Researcher: The target is an IclR-ED domain-containing protein from Gammaproteobacteria.

Target sequence: MVGSSFLQSRNLLAIVHPILRQLMEDSGETVNLAVLDQSDHQAIIIDQVQCTQLMRMSAPIGGKLPMHASGAGKAFLAQLSEEQVTSLLHRKGLHAYTHATLVSPLHLKEDLAQTRKRGYSFDDEEHALGLRCVAACIYDEHREPFAAISISGPISRMTDDRVTELGALVIKAAKEVTLAYGGVK

Starting minibinder: SDELEEAISKLLEKIAKELAGDNEIISAEVNVKEEGDYNYRILIVKVKDKKGNFKKKVRILKIPR

Computed backbone of the complex, before any changes:
């Protein structure tokens, strides 16, 4: 233990990781925890539990996710006002990663409205062809979203019906982490 | 070693102050994750700006094992 009161060792990952493992076991797909970095307005992967399938999502710790084209990113954007989203998109742009990427502010805004309505974000091959992702936010003690849990896998396994099921699972897991962390939605 | 851990802690404190700039530091949290040949130090700094808004800033140090 470092003796400085300035830096605090925190058990965020110790609290979250068992929940991520259970979610991976329940879903059969790779599960990520990403935090929002407001210095650069991006989501950063800080923990991952990979599924055991040969064909699977994998990304490095420290990997960065686009706000408008990833599950985690869109989960965060859905919690922002339209003005905040517009400002962020003006700063960051709407890069087309695939032909499915939402590159129209109107289309993205419509998708974020659906995200708020159903409770989870859905990245439908928008970041990478062949890959789908569902995600939901984790909140701190000030009701601020600061992290997101995602379930990501190949479209061959994450069919439309499966996405709905996994969306429910990721919502439940995000709620469990929020409560365990001492946060409030 | 204890000397290495102290040096890492001092570096993280410096980084936290740099990330905060003129904003008030509310907390600076360090999480450790071992993966592969590396130890990751995940620094999450919560600041309060002059308008009273909270913001979180993140830096990851990748340290060889």
């Amino acid at each position: 233990m470092v003796g400085s009161s300035f830096l605090q060792s925190r058990n965020l990952l110790a609290i979250v990781h068992p929940i991520l493992r259970q979610l991976m076991e329940d879903s059969g797909e790779t599960v990520n925890l990403a935090v929002l970095d407001q210095s650069d307005h991006q989501a950063i992967i800080i923990d991952q539990v990979q599924c055991t399938q040969l064909m699977r999502m994998s990304a490095p710790i420290g990997g960065k996710l686009p706000m408008h084209a990833s599950g985690a990113g869109k989960a965060f954007l859905a919690q922002l006002s339209e003005e905040q989203v517009t400002s962020l998109l003006h700063r960051k742009g709407l890069h087309a990663y695939t032909h499915a990427t939402l590159v129209s502010p109107l289309h993205l805004k419509e998708d974020l409205a659906q995200t708020r309505k159903r409770g989870y974000s859905f990245d439908d091959e928008e970041h990478a062809l062949g890959l789908r992702c569902v995600a939901a936010c984790i909140y701190d003690e000030h009701r601020e979203p600061f992290a997101a849990i995602s379930i990501s896998g190949p479209i061959s396994r994450m069919t439309d019906d499966r996405v709905t099921e996994l969306g429910a699972l990721v919502i439940k897991a995000a709620k469990e982490v929020t409560l365990a962390y001492g946060g409030v939605k | 070693s204890d000397e290495l851990e102290e040096a890492i802690s001092k570096l993280l404190e410096k980084i936290a102050k740099e990330l905060a700039g003129d904003n008030e530091i509310i907390s600076a949290e360090v999480n450790v994750k071992e993966e592969g040949d590396y130890n990751y130090r995940i620094l999450i700094v919560k600041v309060k700006d002059k308008k009273g808004n909270f913001k979180k800033k993140v830096r990851i140090l990748k340290i060889p094992r």

Modeller: All structures and binding effects here are computed rather than measured, and may be mistaken.

Researcher: The binder's helical Glu13 rests on target Phe6 and Leu7, and its Lys55 on target Gln38. Does Glu13Leu+Lys55Gln reduce predicted binding?

Modeller: No, it holds. Leu13 covers the same hydrophobic pair, but Gln55 only grazes Gln38 and other contacts with Phe6 and Leu7 fade, perhaps cancelling any gain. The starting sequence remains the working design.

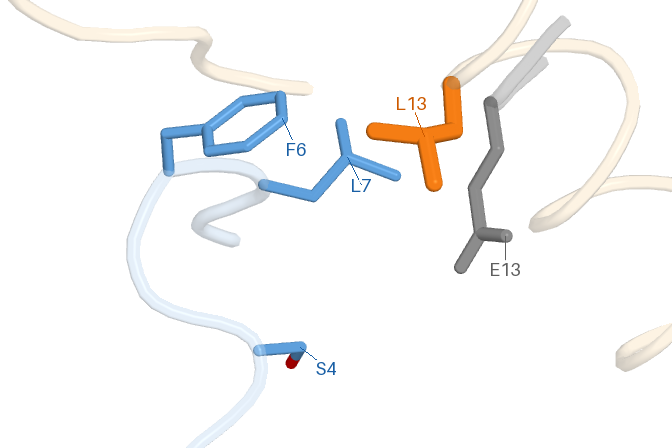
Glu13Leu beside target Ser4, Phe6 and Leu7, with old side chains gray, new ones orange and target residues blue. Here and below, any dashes link polar atoms that lie close in one sampled model; some don't hold up in repeat predictions, and the text doesn't count them.

Researcher: Binder Glu5 has no steady contact, while Val58 meets target Val35, Asp37 and Ile44. Would Glu5Leu+Glu13His+Val58Met be preferred over the working design?

Modeller: No, the working design is predicted to bind better. His13 adds target Ser4, but Met58 loses a backbone hydrogen bond to Asp37, possibly because methionine supports a strand less well than valine.

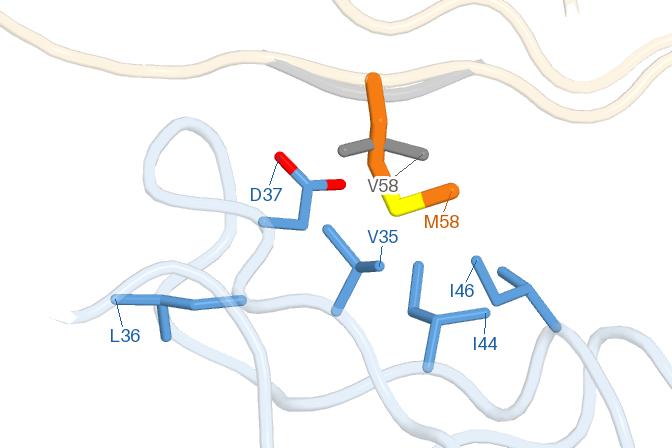
Val58Met near target Val35, Asp37 and Ile44.

Researcher: Binder Glu29 forms a salt bridge with target Arg10, Asn31 hydrogen-bonds to the backbone of target Leu12 and Leu13, and Tyr40 touches target Ile61. Does Glu29Lys+Asn31Gln+Tyr40Phe outperform the working design?

Modeller: Yes, in the predictions, and it becomes the working design. Lys29 hydrogen-bonds to target Tyr181, the longer Gln31 also reaches Arg10's backbone, and Phe40 and binder Glu35 both touch Ile61. Together these may outweigh placing lysine near the positive Arg10.

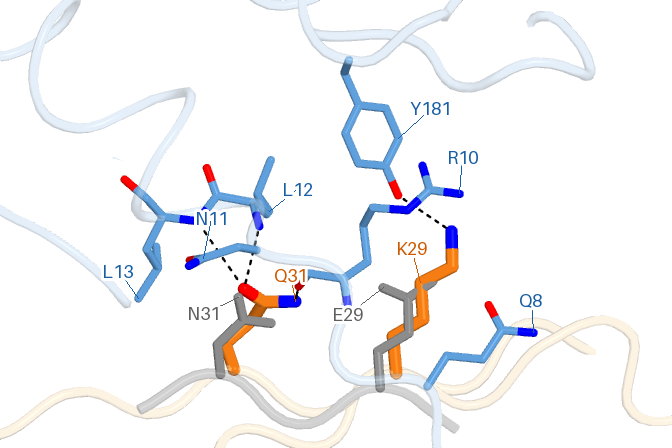
Asn31Gln and Glu29Lys near target Arg10, Leu12, Leu13 and Tyr181.

Researcher: Binder Glu18 has no lasting target contact, and Glu35 leans on target Ile61. If I introduce Glu18Phe+Glu35Asp, what happens?

Modeller: Predicted binding increases, so both carry forward. Phe18 stays off the target and Asp35 still touches Ile61; the contacts don't explain the gain.

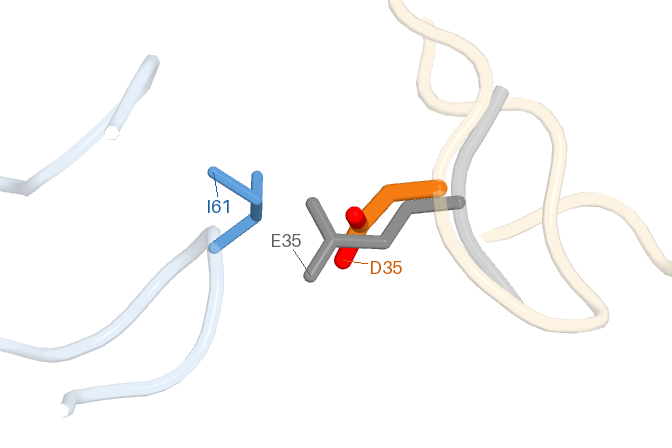
Glu35Asp beside target Ile61.

Researcher: Binder Leu43 grazes target Leu7, Lys57 grazes target Asp37 and Ser39, and Arg59 makes salt bridges with target Asp37 and Asp40. In which direction does Leu43Val+Lys57Glu+Arg59Ser push binding?

Modeller: Sharply downward in the predictions, with no reliable placement on the target. Removing positive charges and adding a negative one probably suits this acidic patch poorly.

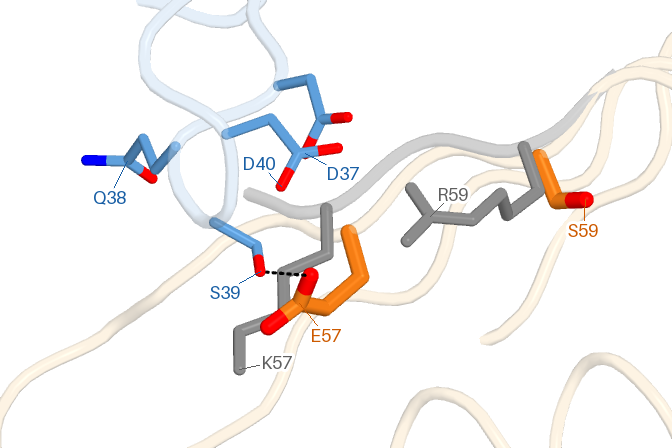
Lys57Glu and Arg59Ser near target Asp37, Ser39 and Asp40.

Researcher: Binder Lys46 pairs with target Asp140 and hydrogen-bonds to target His142. Is Lys46Leu+Lys57Asn+Arg59Asn an upgrade or a downgrade?

Modeller: A large predicted downgrade. Leu46 merely rests on His142, Asn57 touches target Ser39, and Asn59 has no steady partner. The lost salt bridges likely outweigh a new one between binder Lys29 and target Glu141.

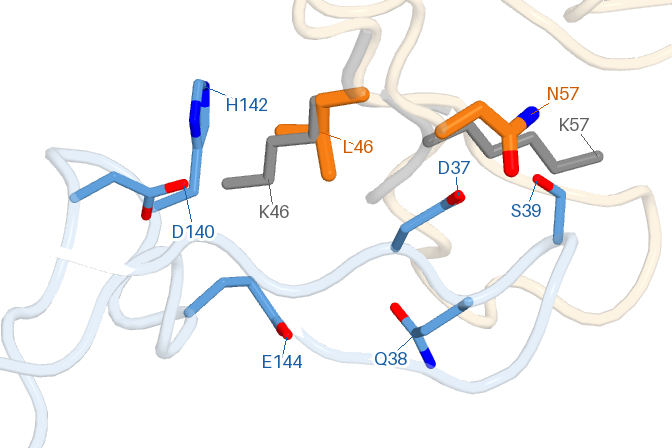
Lys46Leu and Lys57Asn near target Asp37, Ser39, Asp140 and His142.

Researcher: Binder Lys33 lies against target Leu13 and Ile61 and forms a salt bridge with target Asp47. Does Lys33His reduce binding?

Modeller: Yes, greatly, by prediction. His33 keeps those neighbours and hydrogen-bonds to Asp47, but histidine is mostly neutral, which suggests the positive charge matters.

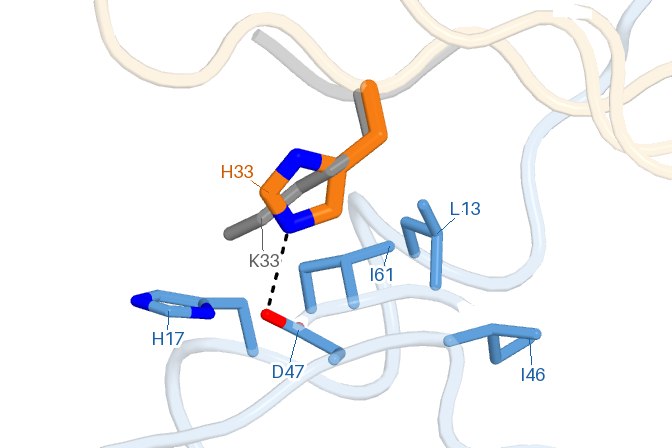
Lys33His among target Leu13, Asp47 and Ile61.

Researcher: Binder Phe54 sits against target His142 and Glu144. Would Phe54His be preferred?

Modeller: No, the working design is expected to bind far better. His54 only brushes target Gln38, and binder Lys46 loses its hydrogen bond to His142. The smaller, more polar ring apparently cannot hold this loop.

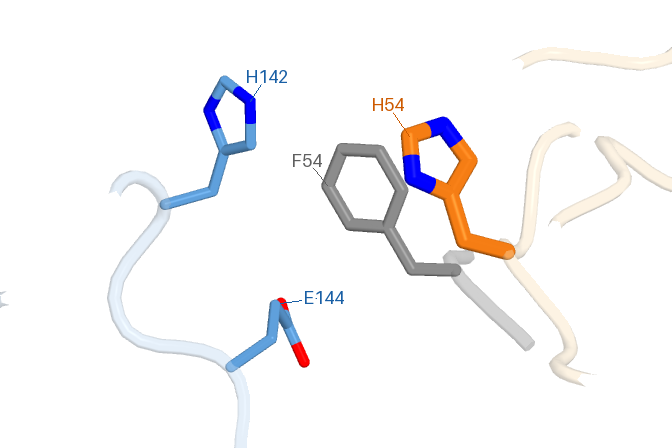
Phe54His near target His142 and Glu144.

Researcher: Binder Asp35 and Phe40 both contact target Ile61. Does Asp35Lys+Phe40Val outperform the working design?

Modeller: No, it is predicted to underperform badly, with no dependable binding pose. Valine may cover Ile61 too thinly, though the charge reversal could also be responsible.

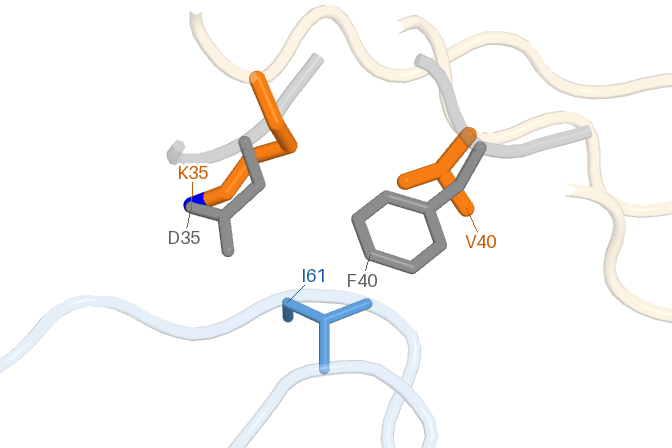
Asp35Lys and Phe40Val beside target Ile61.

Researcher: Binder Glu13 now also hydrogen-bonds to target Ser4, while Val32 grazes target Leu13. What happens with Glu13His+Val32Asp?

Modeller: Predicted binding decreases steeply. His13 bonds to the backbone of target Gly3 and leaves Leu7, while Asp32 still hardly meets Leu13. Aspartate, a poor strand former, may unsettle the binder's sheet.

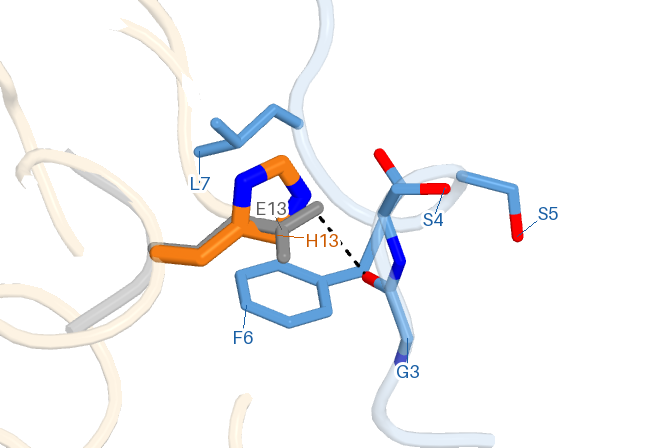
Glu13His near target Gly3, Ser4, Phe6 and Leu7.

Researcher: Binder Ala28 pairs backbones with target Gln8, and Ile44 skims target Val35. Which way does Glu13Arg+Ala28Gly+Ile44Trp push binding?

Modeller: Far downward, as modelled. Gly28 adds backbone pairing with target Phe6, and Trp44 reaches target Leu12 and Phe146. However, Arg13 keeps only Leu7, and binder Lys29 and Lys55 lose their contacts with target Tyr181 and Gln38. Tryptophan's bulk or glycine's flexibility may shift the fit.

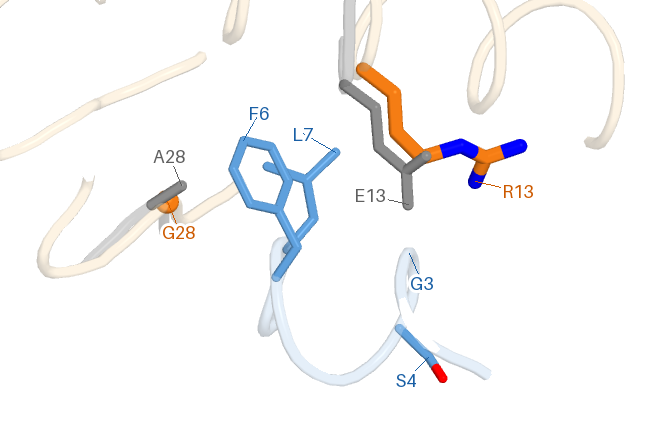
Glu13Arg and Ala28Gly near target Ser4, Phe6 and Leu7.

Researcher: Binder Ile42 nestles against target Ile46. Is Glu13Asp+Ile42Asp an upgrade or a downgrade?

Modeller: A severe predicted downgrade, leaving no credible docked structure. Burying a charge against isoleucine is a plausible cause, although the shorter Asp13 may contribute.

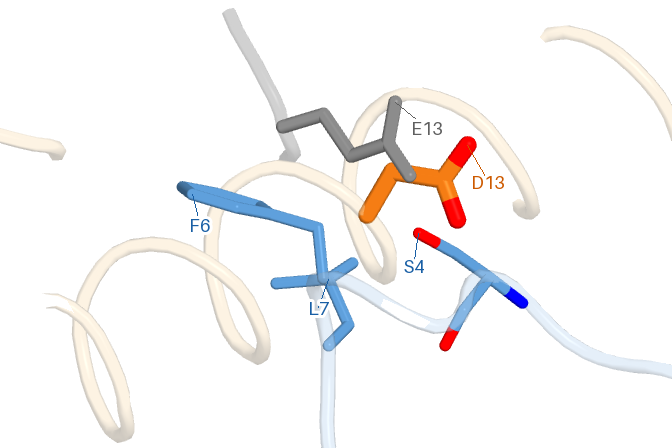
Glu13Asp, overlaid on the working design's pose, near target Ser4, Phe6 and Leu7.

Researcher: Binder Lys51, in a loop, forms a salt bridge with target Glu83. Does Glu13Ala+Lys51Gln+Val58Ile reduce binding?

Modeller: Yes, the predictions say so. Ile58 preserves valine's contacts, but Gln51 loses Glu83, and Ala13 touches target Ser4 without hydrogen bonding. Those polar losses may account for it.

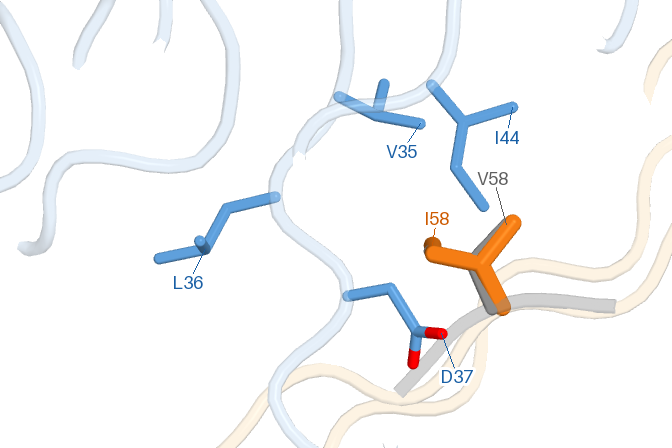
Val58Ile near target Val35, Asp37 and Ile44.

Researcher: Would Ile42Trp alone, at that contact with target Ile46, be preferred?

Modeller: No, the working design is predicted to bind much better, and this candidate finds no convincing pose. Tryptophan is hydrophobic but probably too large, so both size and polarity seem to matter here.

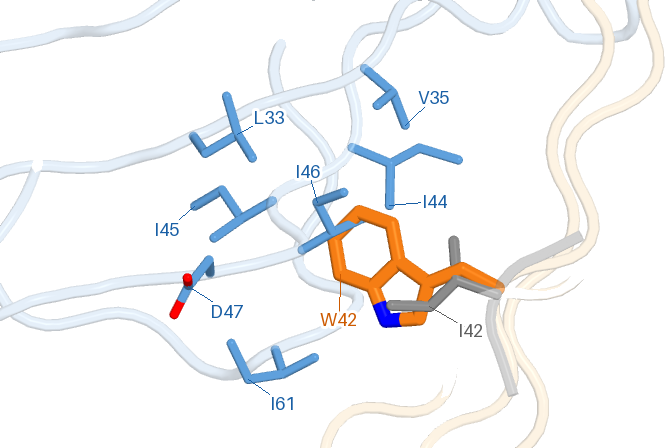
Ile42Trp, overlaid on the working design's pose, near target Val35, Ile44 and Ile46.

Researcher: Binder Lys56 pairs backbones with target Gln38, forms a salt bridge with target Glu144, and contacts target Pro145 and Phe146. Does Lys56Tyr outperform the working design?

Modeller: Yes, it is predicted to, and it becomes the working design. Tyr56 retains Gln38 and Phe146 while both packing against and hydrogen-bonding to target Asp140; binder Arg59 also gains a bond to target Ser39. A ring with a polar tip seems to suit this mixed surface.

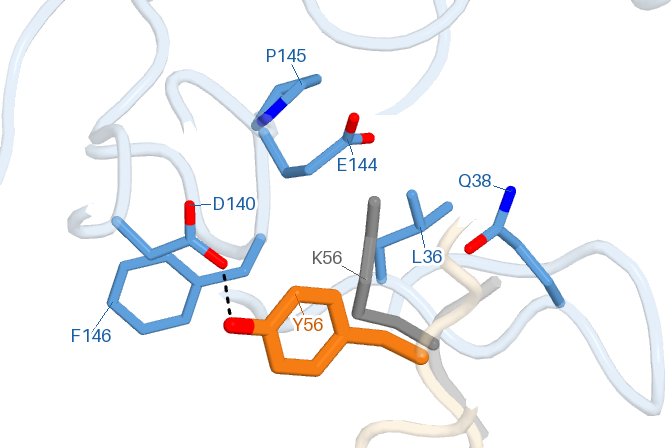
Lys56Tyr near target Gln38, Asp140, Glu144 and Phe146.

Researcher: Binder Ile25 touches target Phe6, Gln31 bonds to the backbone of target Leu12 and Leu13, and Leu43 grazes target Leu7. What happens with Ile25Leu+Gln31Leu+Leu43Met?

Modeller: Predicted binding decreases. Met43 reaches Phe6, but Leu25 leaves it, Leu31's side chain cannot hydrogen-bond, and binder Ala28 unpairs from target Gln8. The hold on the target's N-terminal segment probably loosens.

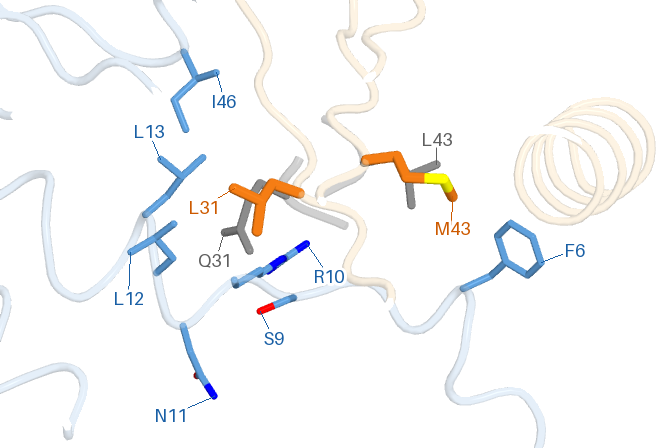
Gln31Leu and Leu43Met near target Phe6, Leu12 and Leu13.

Researcher: Binder Tyr56 engages target Gln38, Asp140 and Phe146. In which direction does Tyr56Ile push binding?

Modeller: Downward, by prediction. Ile56 keeps the backbone pairing and Phe146 but loses Asp140, suggesting that hydrophobic contact alone cannot match tyrosine.

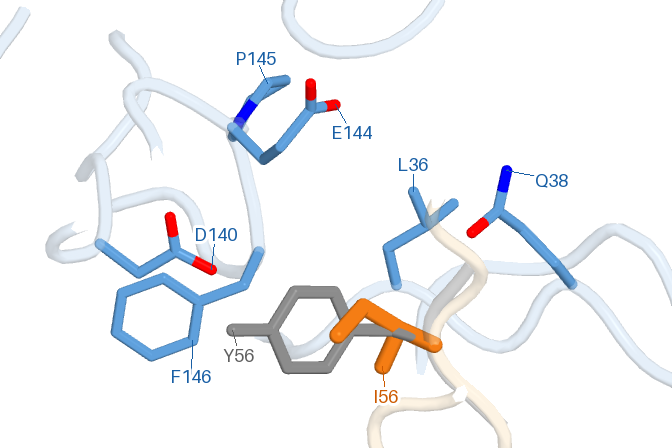
Tyr56Ile near target Gln38, Asp140 and Phe146.

Researcher: Binder Phe40 covers target Ile61, and Phe54 meets target His142 and Glu144. Is Phe40Tyr+Phe54Tyr+Tyr56Lys an upgrade or a downgrade?

Modeller: A large predicted downgrade. Both tyrosines keep their neighbours, and Tyr54 adds a hydrogen bond to His142, while Lys56 trades target Asp140 for Glu144. Undoing Lys56Tyr likely contributes, but the contacts don't explain so large a drop.

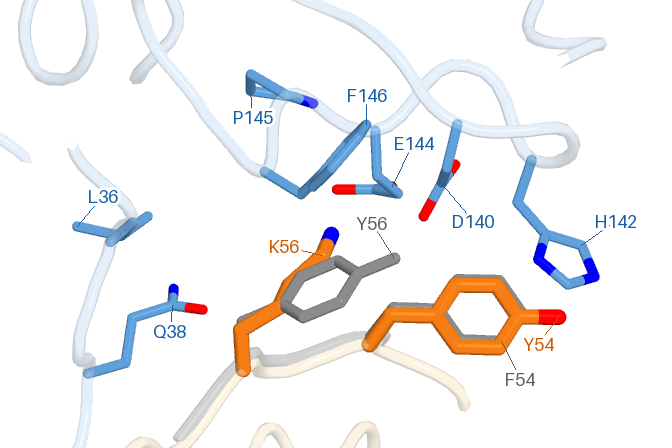
Tyr56Lys and Phe54Tyr near target Asp140, His142, Glu144 and Phe146.

Researcher: Which design comes out best overall?

Modeller: The one carrying Glu18Phe+Glu29Lys+Asn31Gln+Glu35Asp+Tyr40Phe+Lys56Tyr, with a confidently modelled interface and far better predicted binding than the start.

Final sequence: SDELEEAISKLLEKIAKFLAGDNEIISAKVQVKEDGDYNFRILIVKVKDKKGNFKYKVRILKIPR

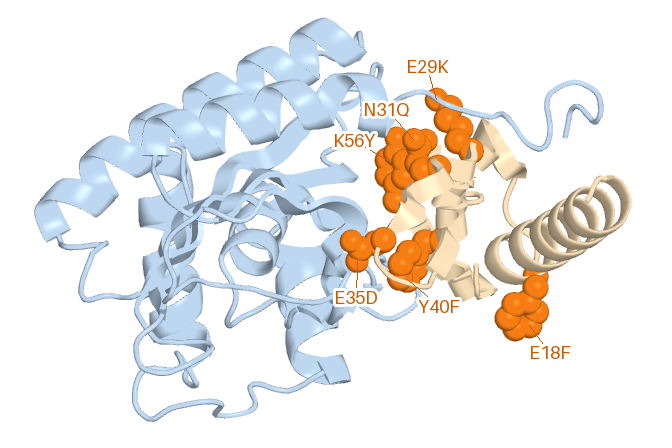
The whole final complex, target pale blue and binder pale orange, with side chains that differ from the start as orange spheres.

Researcher: What does this target want from a binder?

Modeller: The predictions favor strands that pair backbones with the target, through binder Ala28 and Val30 at target Gln8 and binder Tyr56 at target Gln38, while the binder's helix covers target Phe6 and Leu7.

Single substitutions give the clearest preferences: lysine at binder position 33 for target Asp47, a compact hydrophobe at 42 for Ile46, phenylalanine at 54 for His142 and Glu144, and tyrosine at 56 for Asp140 and Phe146.

Combined substitutions suggest, less firmly, keeping glutamine at binder position 31 for the target's backbone, phenylalanine at 40 for Ile61, valine at 58, and positive charges at 46 and 59 for Asp140, Asp37 and Asp40. The predictions disfavor stripping those charges, putting bulk or charge at 42, using histidine at 33 or 54, and trading hydrogen bonds for hydrophobic contact alone.